# Side-chain changes in a minibinder against a bacterial DUF3876 protein

The starting design was a 92-residue minibinder that laid its second helix and first strand against the strands of a bacterial DUF3876 domain-containing protein.

Target sequence: MKEEMLFNLDVFIGNWESVNLHPTVMIYKNDKGYLLSIIHINETTQQAQPATYEILADEIGYYIFYDLKRVNVTYDRKTDLLTLSSLGDYMRN

Starting binder: GKKKTEFYGSDDKPEKSLKAIIEIDDEELSSISEEELKRKKRKVLNKMLNPYRVLMSLNPGDDDSELEEAIEELKKNLKKIFPNAKITVEYN

Modelled complex:
């Protein structure tokens, strides 16, 4: 039932703060699909440099290609936590 | 001298960008420590997240009234961080 998983992505839209001090993650939707931006900050200039990835889906679940690897994008309704497999957990406010 | 703070899109040549220009008088700037200025710049970047997400969510043909509302709120928030600055927000 992969269509049901895609339909649920709307609940993930927002700004997500890392619990591991990684950059903020932003999820949004436009006519290109669902997108995930990692908000990198250049510590010297204090300027934001977003890096944007398409959220993809297959029979296993949702994922992005980050740093030449598959990174799964998962969500726990009970805790309202977003998890990017190798990047850790994120909370929204 | 005046300082600017910018928030750019997702690549070397971004198609969409949100830019906040904060013009601070030399007297006000000299009264702020380097540590305090760094902290204020981080607050500015944090306040830019929501307007930036609104911008990135727009499709061709959408009206930009929601974005303009988010930009007006951003200006108010930046004015709280730098009360005497002239604040301009531009987007592409």
């Amino acid at each position: 039932m992969k269509e049901e998983m895609l339909f649920n992505l709307d609940v993930f839209i927002g700004n997500w703060e890392s619990v591991n001090l990684h950059p903020t993650v932003m999820i949004y939707k436009n006519d290109k699909g669902y997108l995930l931006s990692i908000i990198h900050i250049n510590e010297t200039t204090q300027q934001a440099q977003p890096a944007t990835y398409e959220i993809l889906a297959d029979e296993i679940g949702y994922y992005i290609f980050y740093d030449l690897k598959r990174v799964n994008v998962t969500y726990d309704r009970k805790t309202d936590l977003l998890t990017l497999s190798s990047l850790g957990d994120y909370m929204r406010n | 001298g005046k300082k600017k703070t910018e928030f750019y899109g997702s690549d070397d040549k971004p198609e969409k960008s949100l830019k906040a220009i904060i013009e601070i008088d030399d007297e006000e700037l000299s009264s702020i420590s380097e540590e305090e200025l760094k902290r204020k710049k981080r607050k500015v970047l944090n306040k830019m997240l929501n307007p930036y997400r609104v911008l990135m969510s727009l499709n061709p043909g959408d009206d930009d009234s929601e974005l303009e509302e988010a930009i007006e709120e951003l200006k108010k928030n930046l004015k709280k961080i730098f009360p005497n600055a002239k604040i301009t927000v531009e987007y592409n």

At one end of that helix, binder Lys38, Lys41 and Arg42 gathered around target Gln46, with Arg42 also forming a salt bridge to target Glu43. In the middle, binder Leu45, Leu49 and Tyr52 covered a hydrophobic patch of target Met26, Ile39, Ile41 and Pro50. Farther along, binder Arg53 and Met56 lay on target Tyr28. Alongside the helix, binder Phe7 rested on target Ile39, Ala48 and Pro50.

All structures and binding outcomes here were computed by a predictive model, not measured. Each variant was built on the best design so far, the incumbent.

## G9M

Binder Gly9, in the first strand, only grazed target Pro50. With G9M in place, predicted binding was stronger than for the starting design, and this variant became the incumbent. Met9 lay against target Ala48, while binder residues 5 to 7 picked up contacts with target Gln46. A hydrophobic side chain probably helped seat the strand, and glycine is in any case a poor strand former.

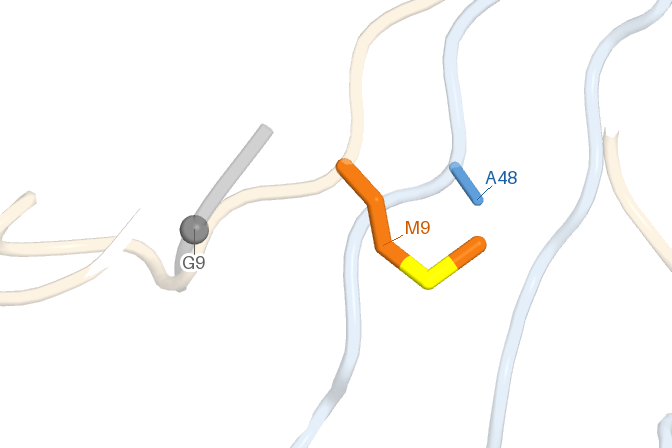
G9M beside target Ala48, with the old binder laid onto the new pose (old residue gray, new side chain orange, target blue). Here and below, any dashes link polar atoms that lie close in one sampled model; the discussion ignores those that don't recur across predictions.

## S57D

Binder Ser57, late in the second helix, brushed target Tyr28, Lys29 and Asn30. The prediction flagged S57D for a large affinity loss, and it was dropped. Asp57 hydrogen-bonded to the backbone of target Lys29, but binder Leu49 left target Met26 and binder Arg53 lost its bond to target Asn15. Accommodating the carboxylate may have disturbed the helix's seating.

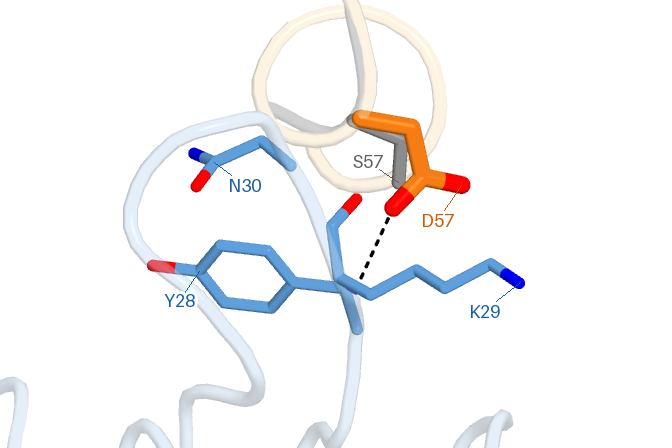
S57D with target Tyr28, Lys29 and Asn30.

## D12Q + R53V

Binder Asp12, in a loop, hydrogen-bonded to target Gln49; binder Arg53 stretched over target Gly14, Met26 and Tyr28 and bonded to Asn15. Modelled binding after D12Q + R53V deteriorated sharply, so neither was kept. Gln12 had no stable partner, and Val53 reached only target Met26 and Tyr28. Losing arginine's reach was a plausible cause, though the two changes were not separated.

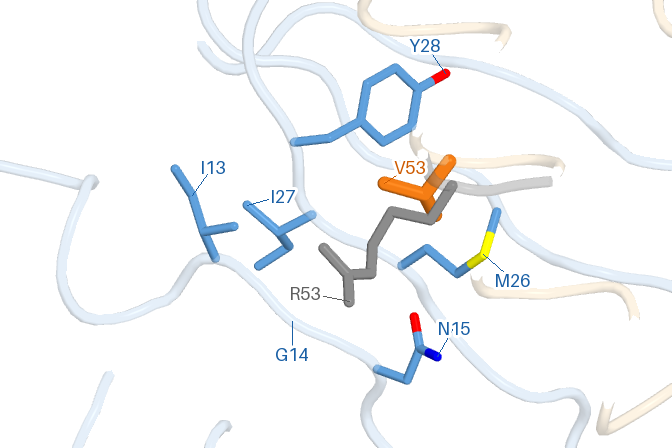
R53V with target Gly14, Asn15, Met26, Tyr28 and their neighbors.

## E6S

Binder Glu6, in the first strand, made a backbone hydrogen bond to target Gln46. Under E6S, predicted binding was essentially unaffected, and the incumbent stayed. Ser6 made the same bond, suggesting that the glutamate side chain had contributed little.

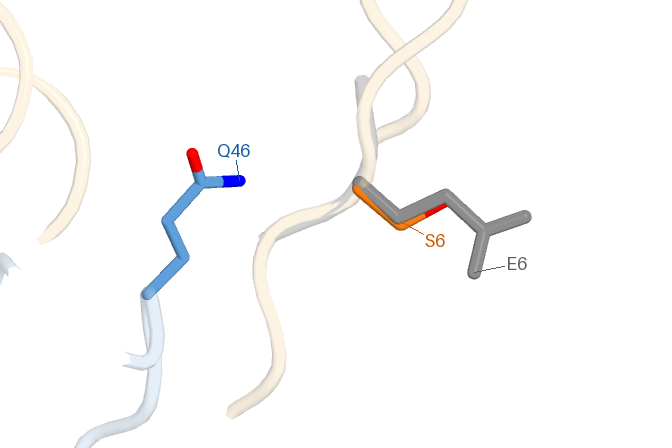
E6S beside target Gln46.

## T5H

Binder Thr5, next along the strand, also hydrogen-bonded to target Gln46. The T5H variant was predicted to engage the target about as strongly as the incumbent did, and was not retained. His5 merely skimmed that glutamine, so the threonine's bond appeared dispensable.

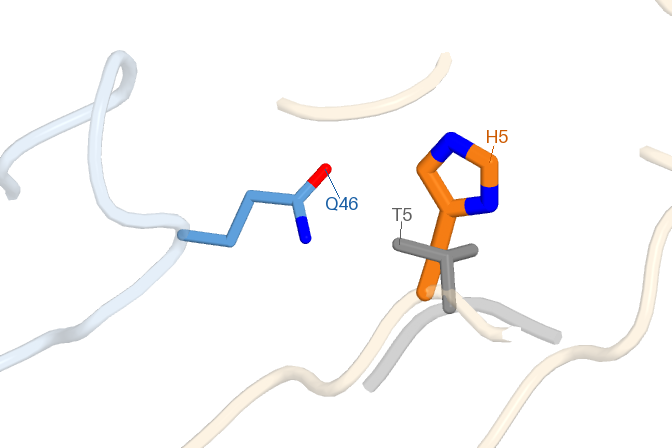
T5H beside target Gln46.

## R53H

Here histidine replaced binder Arg53, which spanned target Gly14, Asn15, Met26 and Tyr28. Were R53H adopted, the target would be expected to be held more weakly, so arginine stayed. His53 kept the same partners and binder Asp11 gained a bond to target Thr52, but binder Leu49 came off target Met26. The shorter, stiffer side chain may have preserved its own contacts at a neighbor's expense.

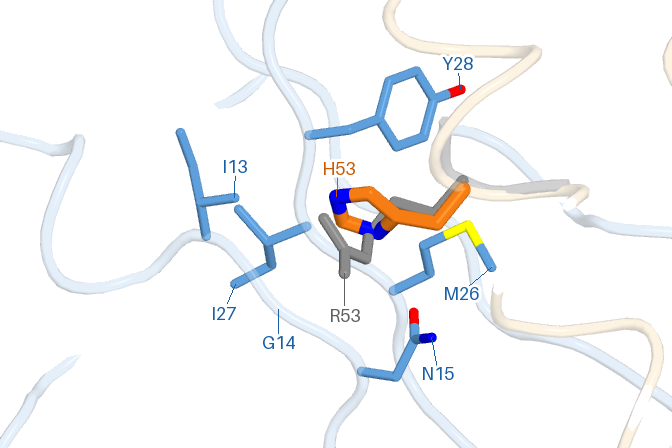
R53H with target Gly14, Asn15, Met26, Tyr28 and their neighbors.

## F7L

In the incumbent, binder Phe7 leaned on target Gln46. With F7L in place, computed binding was stronger, and the change joined G9M. Leu7 itself made only glancing contact, but the strand's hydrogen bonds rearranged: those to target Gln46 gave way to backbone bonds from binder Glu6 and Tyr8 to target Gln47. Binder Asp11 also bonded to target Thr52. Removing the ring probably let the strand settle more favorably.

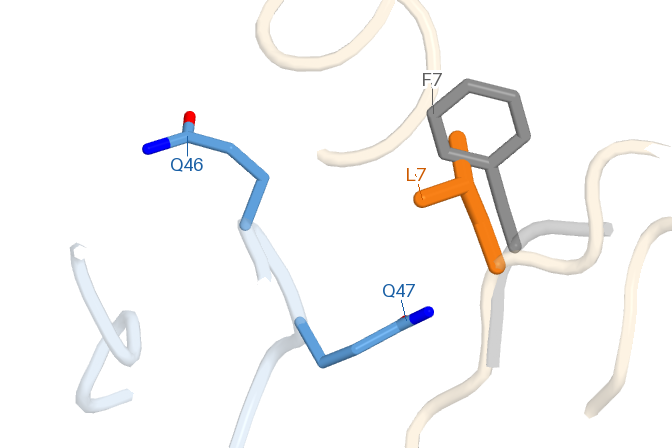
F7L with target Gln46 and Gln47.

## L45F + R53S

Binder Leu45, in mid-helix, lightly touched target Ile41, Gln46 and Ala48, while binder Arg53 still bridged target Gly14, Asn15, Met26 and Tyr28. L45F + R53S was flagged for a predicted affinity loss and set aside. Phe45 pressed against target Ile41 and Gln46 through Ala48, but Ser53 retained only target Met26, and binder Lys38 and Arg42 lost their hold on target Gln46. The result fitted a preference for arginine at 53, although the new ring could also have displaced its neighbors.

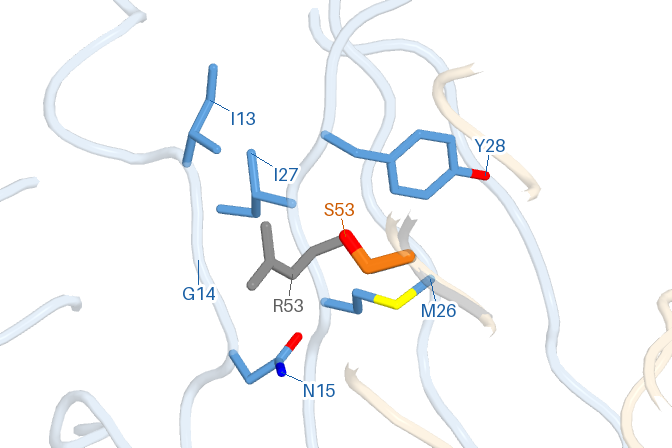
R53S with target Gly14, Asn15, Met26, Tyr28 and their neighbors.

## L49W

Binder Leu49 sat on target Met26 and Ile39 at the center of the interface. Predicted binding after L49W deteriorated greatly, and leucine remained. Trp49 additionally reached target Ile41 and Ala48, while the binder's strand traded its bonds to target Gln47 for backbone pairing with Ala48. The indole was probably too bulky to fit without disturbing its surroundings, however much surface it touched.

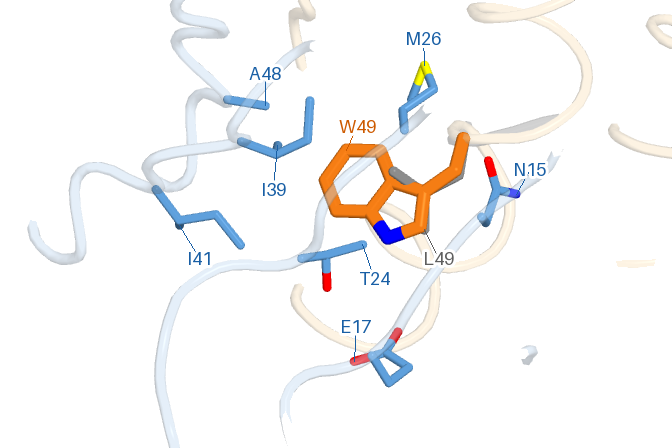
L49W among target residues including Met26, Ile39, Ile41 and Ala48.

## L7F + M9Q

Binder Leu7 grazed target Gln46 and Gln47, and binder Met9 rested on target Ala48. Under L7F + M9Q, modelled binding was far worse, and the pair was discarded. Gln9 still met target Ala48, but the strand's bonds to target Gln47 disappeared. Restoring Phe7 reversed an earlier gain, and a polar amide against alanine may have added to the cost.

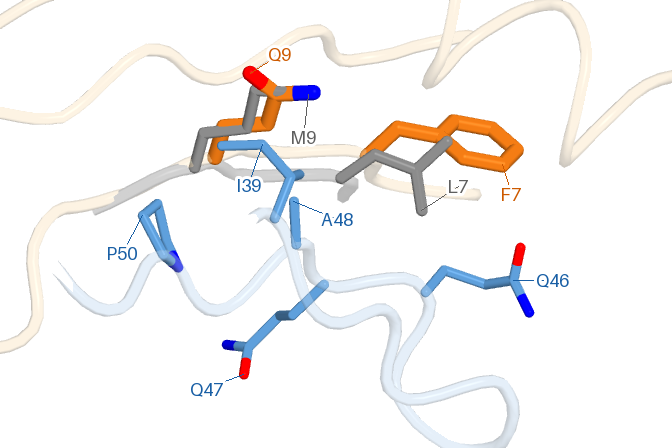
L7F + M9Q with target Ile39, Gln46, Gln47, Ala48 and Pro50.

## S57Y

Binder Ser57 lay just within reach of target Tyr28, Lys29 and Asn30. In the prediction, the S57Y variant engaged the target far less strongly than the incumbent did, and it went no further. Tyr57 lay against target Lys29 and Asn30, but binder Met56 and Asn59 lost contacts with that asparagine. Together with S57D, this suggested little room for a side chain larger than serine.

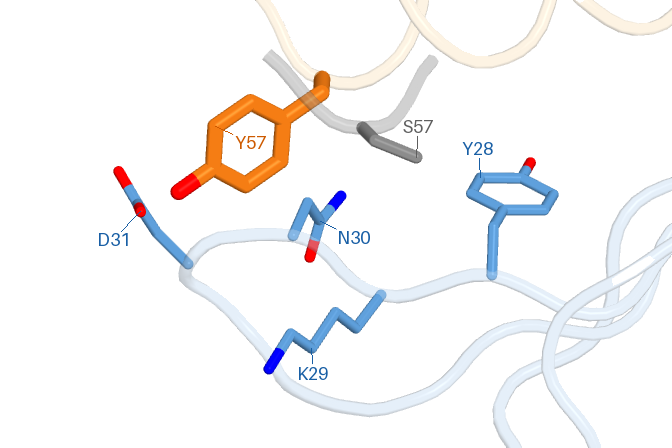
S57Y with target Tyr28, Lys29, Asn30 and Asp31.

## S10N

Binder Ser10, just past the first strand, brushed target Pro50. Were S10N adopted, the target would be expected to be held about equally tightly, so the incumbent stood. Asn10 only skirted target Ala48, Gln49 and Pro50, and added packing by binder Met9, Lys41 and Leu45 brought no evident benefit.

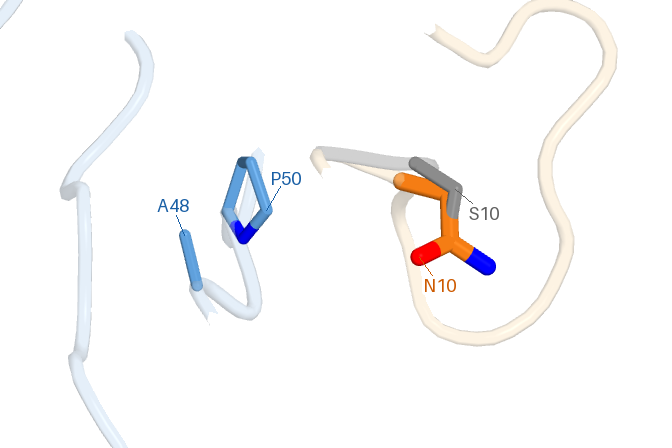
S10N with target Ala48 and Pro50.

## M9G + N77D

Binder Met9 contacted target Ala48, whereas binder Asn77, in the third helix, had no persistent target contact. M9G + N77D was flagged for a large loss of predicted affinity and rejected. Neither new residue held the target, the pose shifted, and bonds to target Gln47 and Thr52 vanished. Given the G9M result, glycine was the likelier cause, though Asp77 was never tested alone.

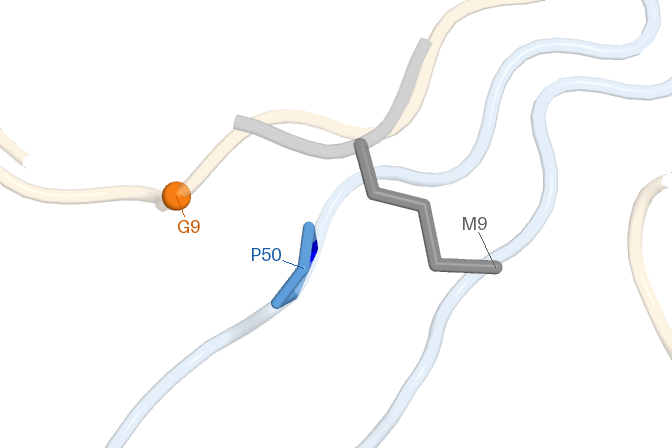
M9G near target Pro50, with the old binder laid onto the new pose.

## R42P

Binder Arg42 lay on target Ile41, formed a salt bridge with Glu43 and hydrogen-bonded to Gln46. Computed binding after R42P deteriorated severely, and arginine was retained. The variant could not be placed reliably, so its contacts could not be read. Proline presumably both removed the charge pair and strained the helix.

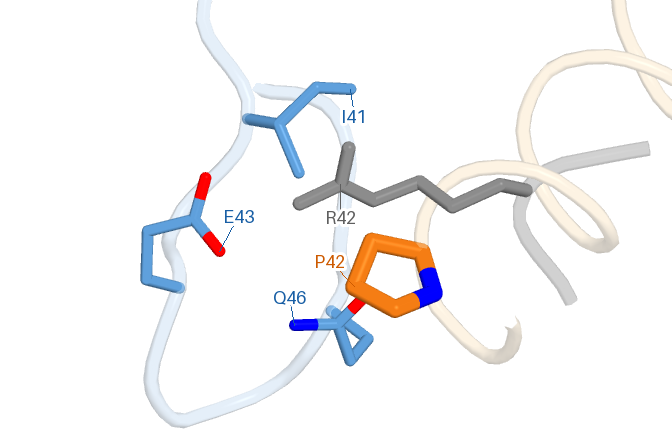
R42P laid onto the earlier design's pose, with target Ile41, Glu43 and Gln46.

## K4V + E6F

Binder Lys4 had no regular partner on the target, and binder Glu6 made a backbone bond to target Gln47. Under K4V + E6F, predicted binding was better, and both entered the incumbent. Phe6 lay against target Gln46, which Val4 just reached. Binder Leu7 now paired backbone to backbone with target Gln46 and Ala48, while binder Tyr8 lost its bond to target Gln47 and binder Met9 eased off target Ala48. Both new residues suit strands and may have encouraged this pairing, but neither could be credited separately.

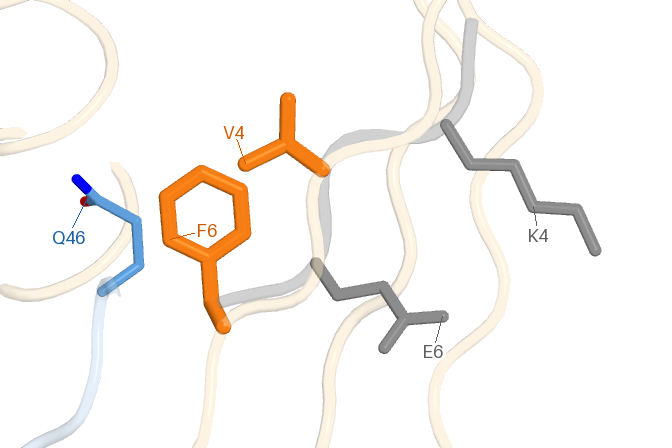
K4V + E6F beside target Gln46, with the old binder laid onto the new pose.

## K41Y

Binder Lys41, in the second helix, rested against target Gln46. The K41Y variant engaged the target about as strongly in the model as the incumbent did, and was not taken forward. Tyr41 met the same glutamine, so a ring apparently served as well as lysine's aliphatic stem.

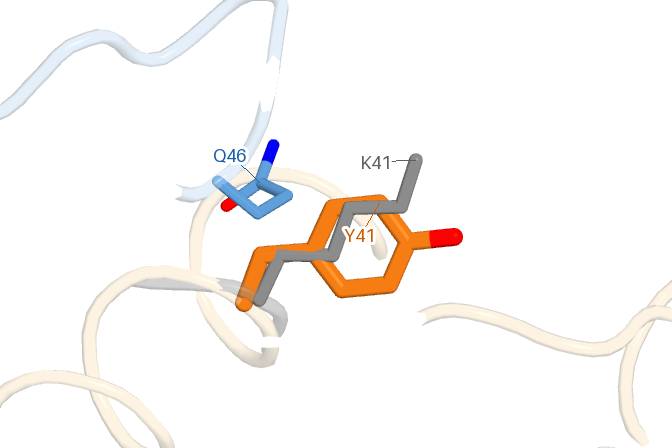
K41Y beside target Gln46.

## L7E + Y8F

Binder Leu7 paired with the backbone of target Gln46 and Ala48 and leaned on Gln47; binder Tyr8 covered target Ile39 and Ala48. Were L7E + Y8F adopted, the predicted hold would be about equally tight, and the incumbent was left alone. Glu7 kept only the backbone pairing, and Phe8 only target Ala48. The main chain seemed to matter more here than the lost packing.

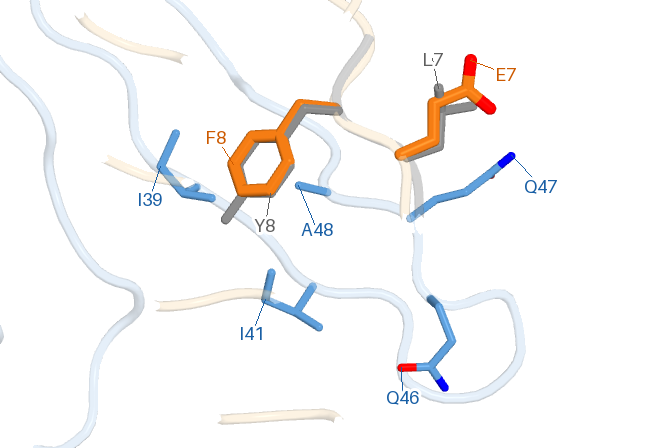
L7E + Y8F with target Ile39, Ile41, Gln46, Gln47 and Ala48.

## M9I + K13Q

Binder Met9 by now only grazed target Ala48 and Pro50, and binder Lys13, in the loop, formed a salt bridge with target Asp31. With M9I + K13Q in place, predicted binding was about the same, and the pair was not kept. Both new residues made light contact. Binder Asp12 exchanged its salt bridge to target Lys32 for a hydrogen bond to target Tyr28. The loop's charge pairs thus looked replaceable, unless Ile9 offset their loss.

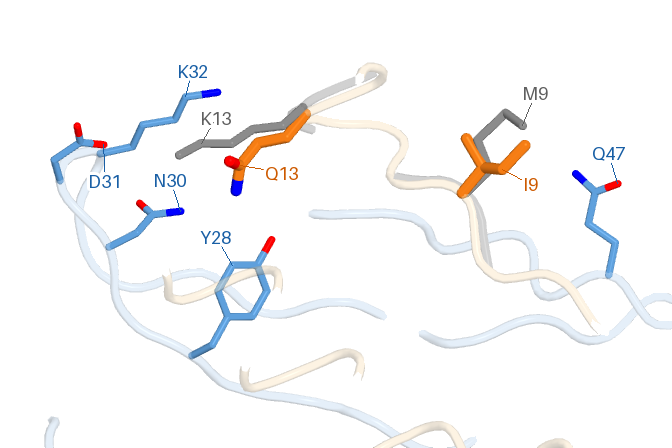
M9I + K13Q with target Tyr28, Asn30, Asp31, Lys32 and Gln47.

## K4V + E6F + F7L + G9M

The best design overall carried these four changes, all in the first strand. Its predicted binding was far better than the start's, and its interface was modelled with confidence.

Final binder: GKKVTFLYMSDDKPEKSLKAIIEIDDEELSSISEEELKRKKRKVLNKMLNPYRVLMSLNPGDDDSELEEAIEELKKNLKKIFPNAKITVEYN

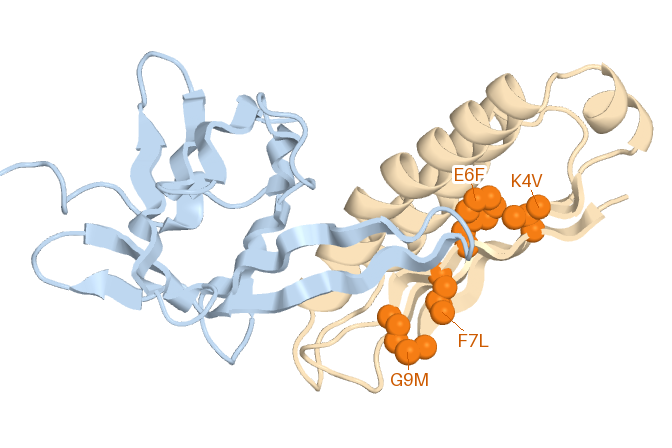
The final complex, with the target pale blue, the binder pale orange and side chains that differ from the start as orange spheres.

Against this target, the predictions favored a helix across the hydrophobic patch with an arginine toward each end. Binder Arg42 paired with target Glu43, and binder Arg53 reached over target Met26 and Tyr28 to Asn15; every variant lacking either fared worse. Between them, medium-sized hydrophobic side chains, binder Leu45 and Leu49, suited target Met26, Ile39 and Ile41. Binder Tyr52, Met56 and Asn59 extended this face, and binder Asp11 bonded to target Thr52, but these were never varied.

They also favored a binder strand paired through its backbone with target Gln46 and Ala48, with valine and phenylalanine together at binder positions 4 and 6, leucine over phenylalanine at 7, and a hydrophobic residue such as methionine or isoleucine at 9. Binder positions 5, 10, 13 and 41 tolerated the alternatives tried, as did 7 and 8 once the strand was paired.

The predictions argued against glycine at binder position 9, proline at 42, tryptophan at 49, shorter residues at 53 and larger ones at 57. A side chain that gained contacts of its own often cost its neighbors theirs, so the favored residues were those that left the whole helix and strand well seated.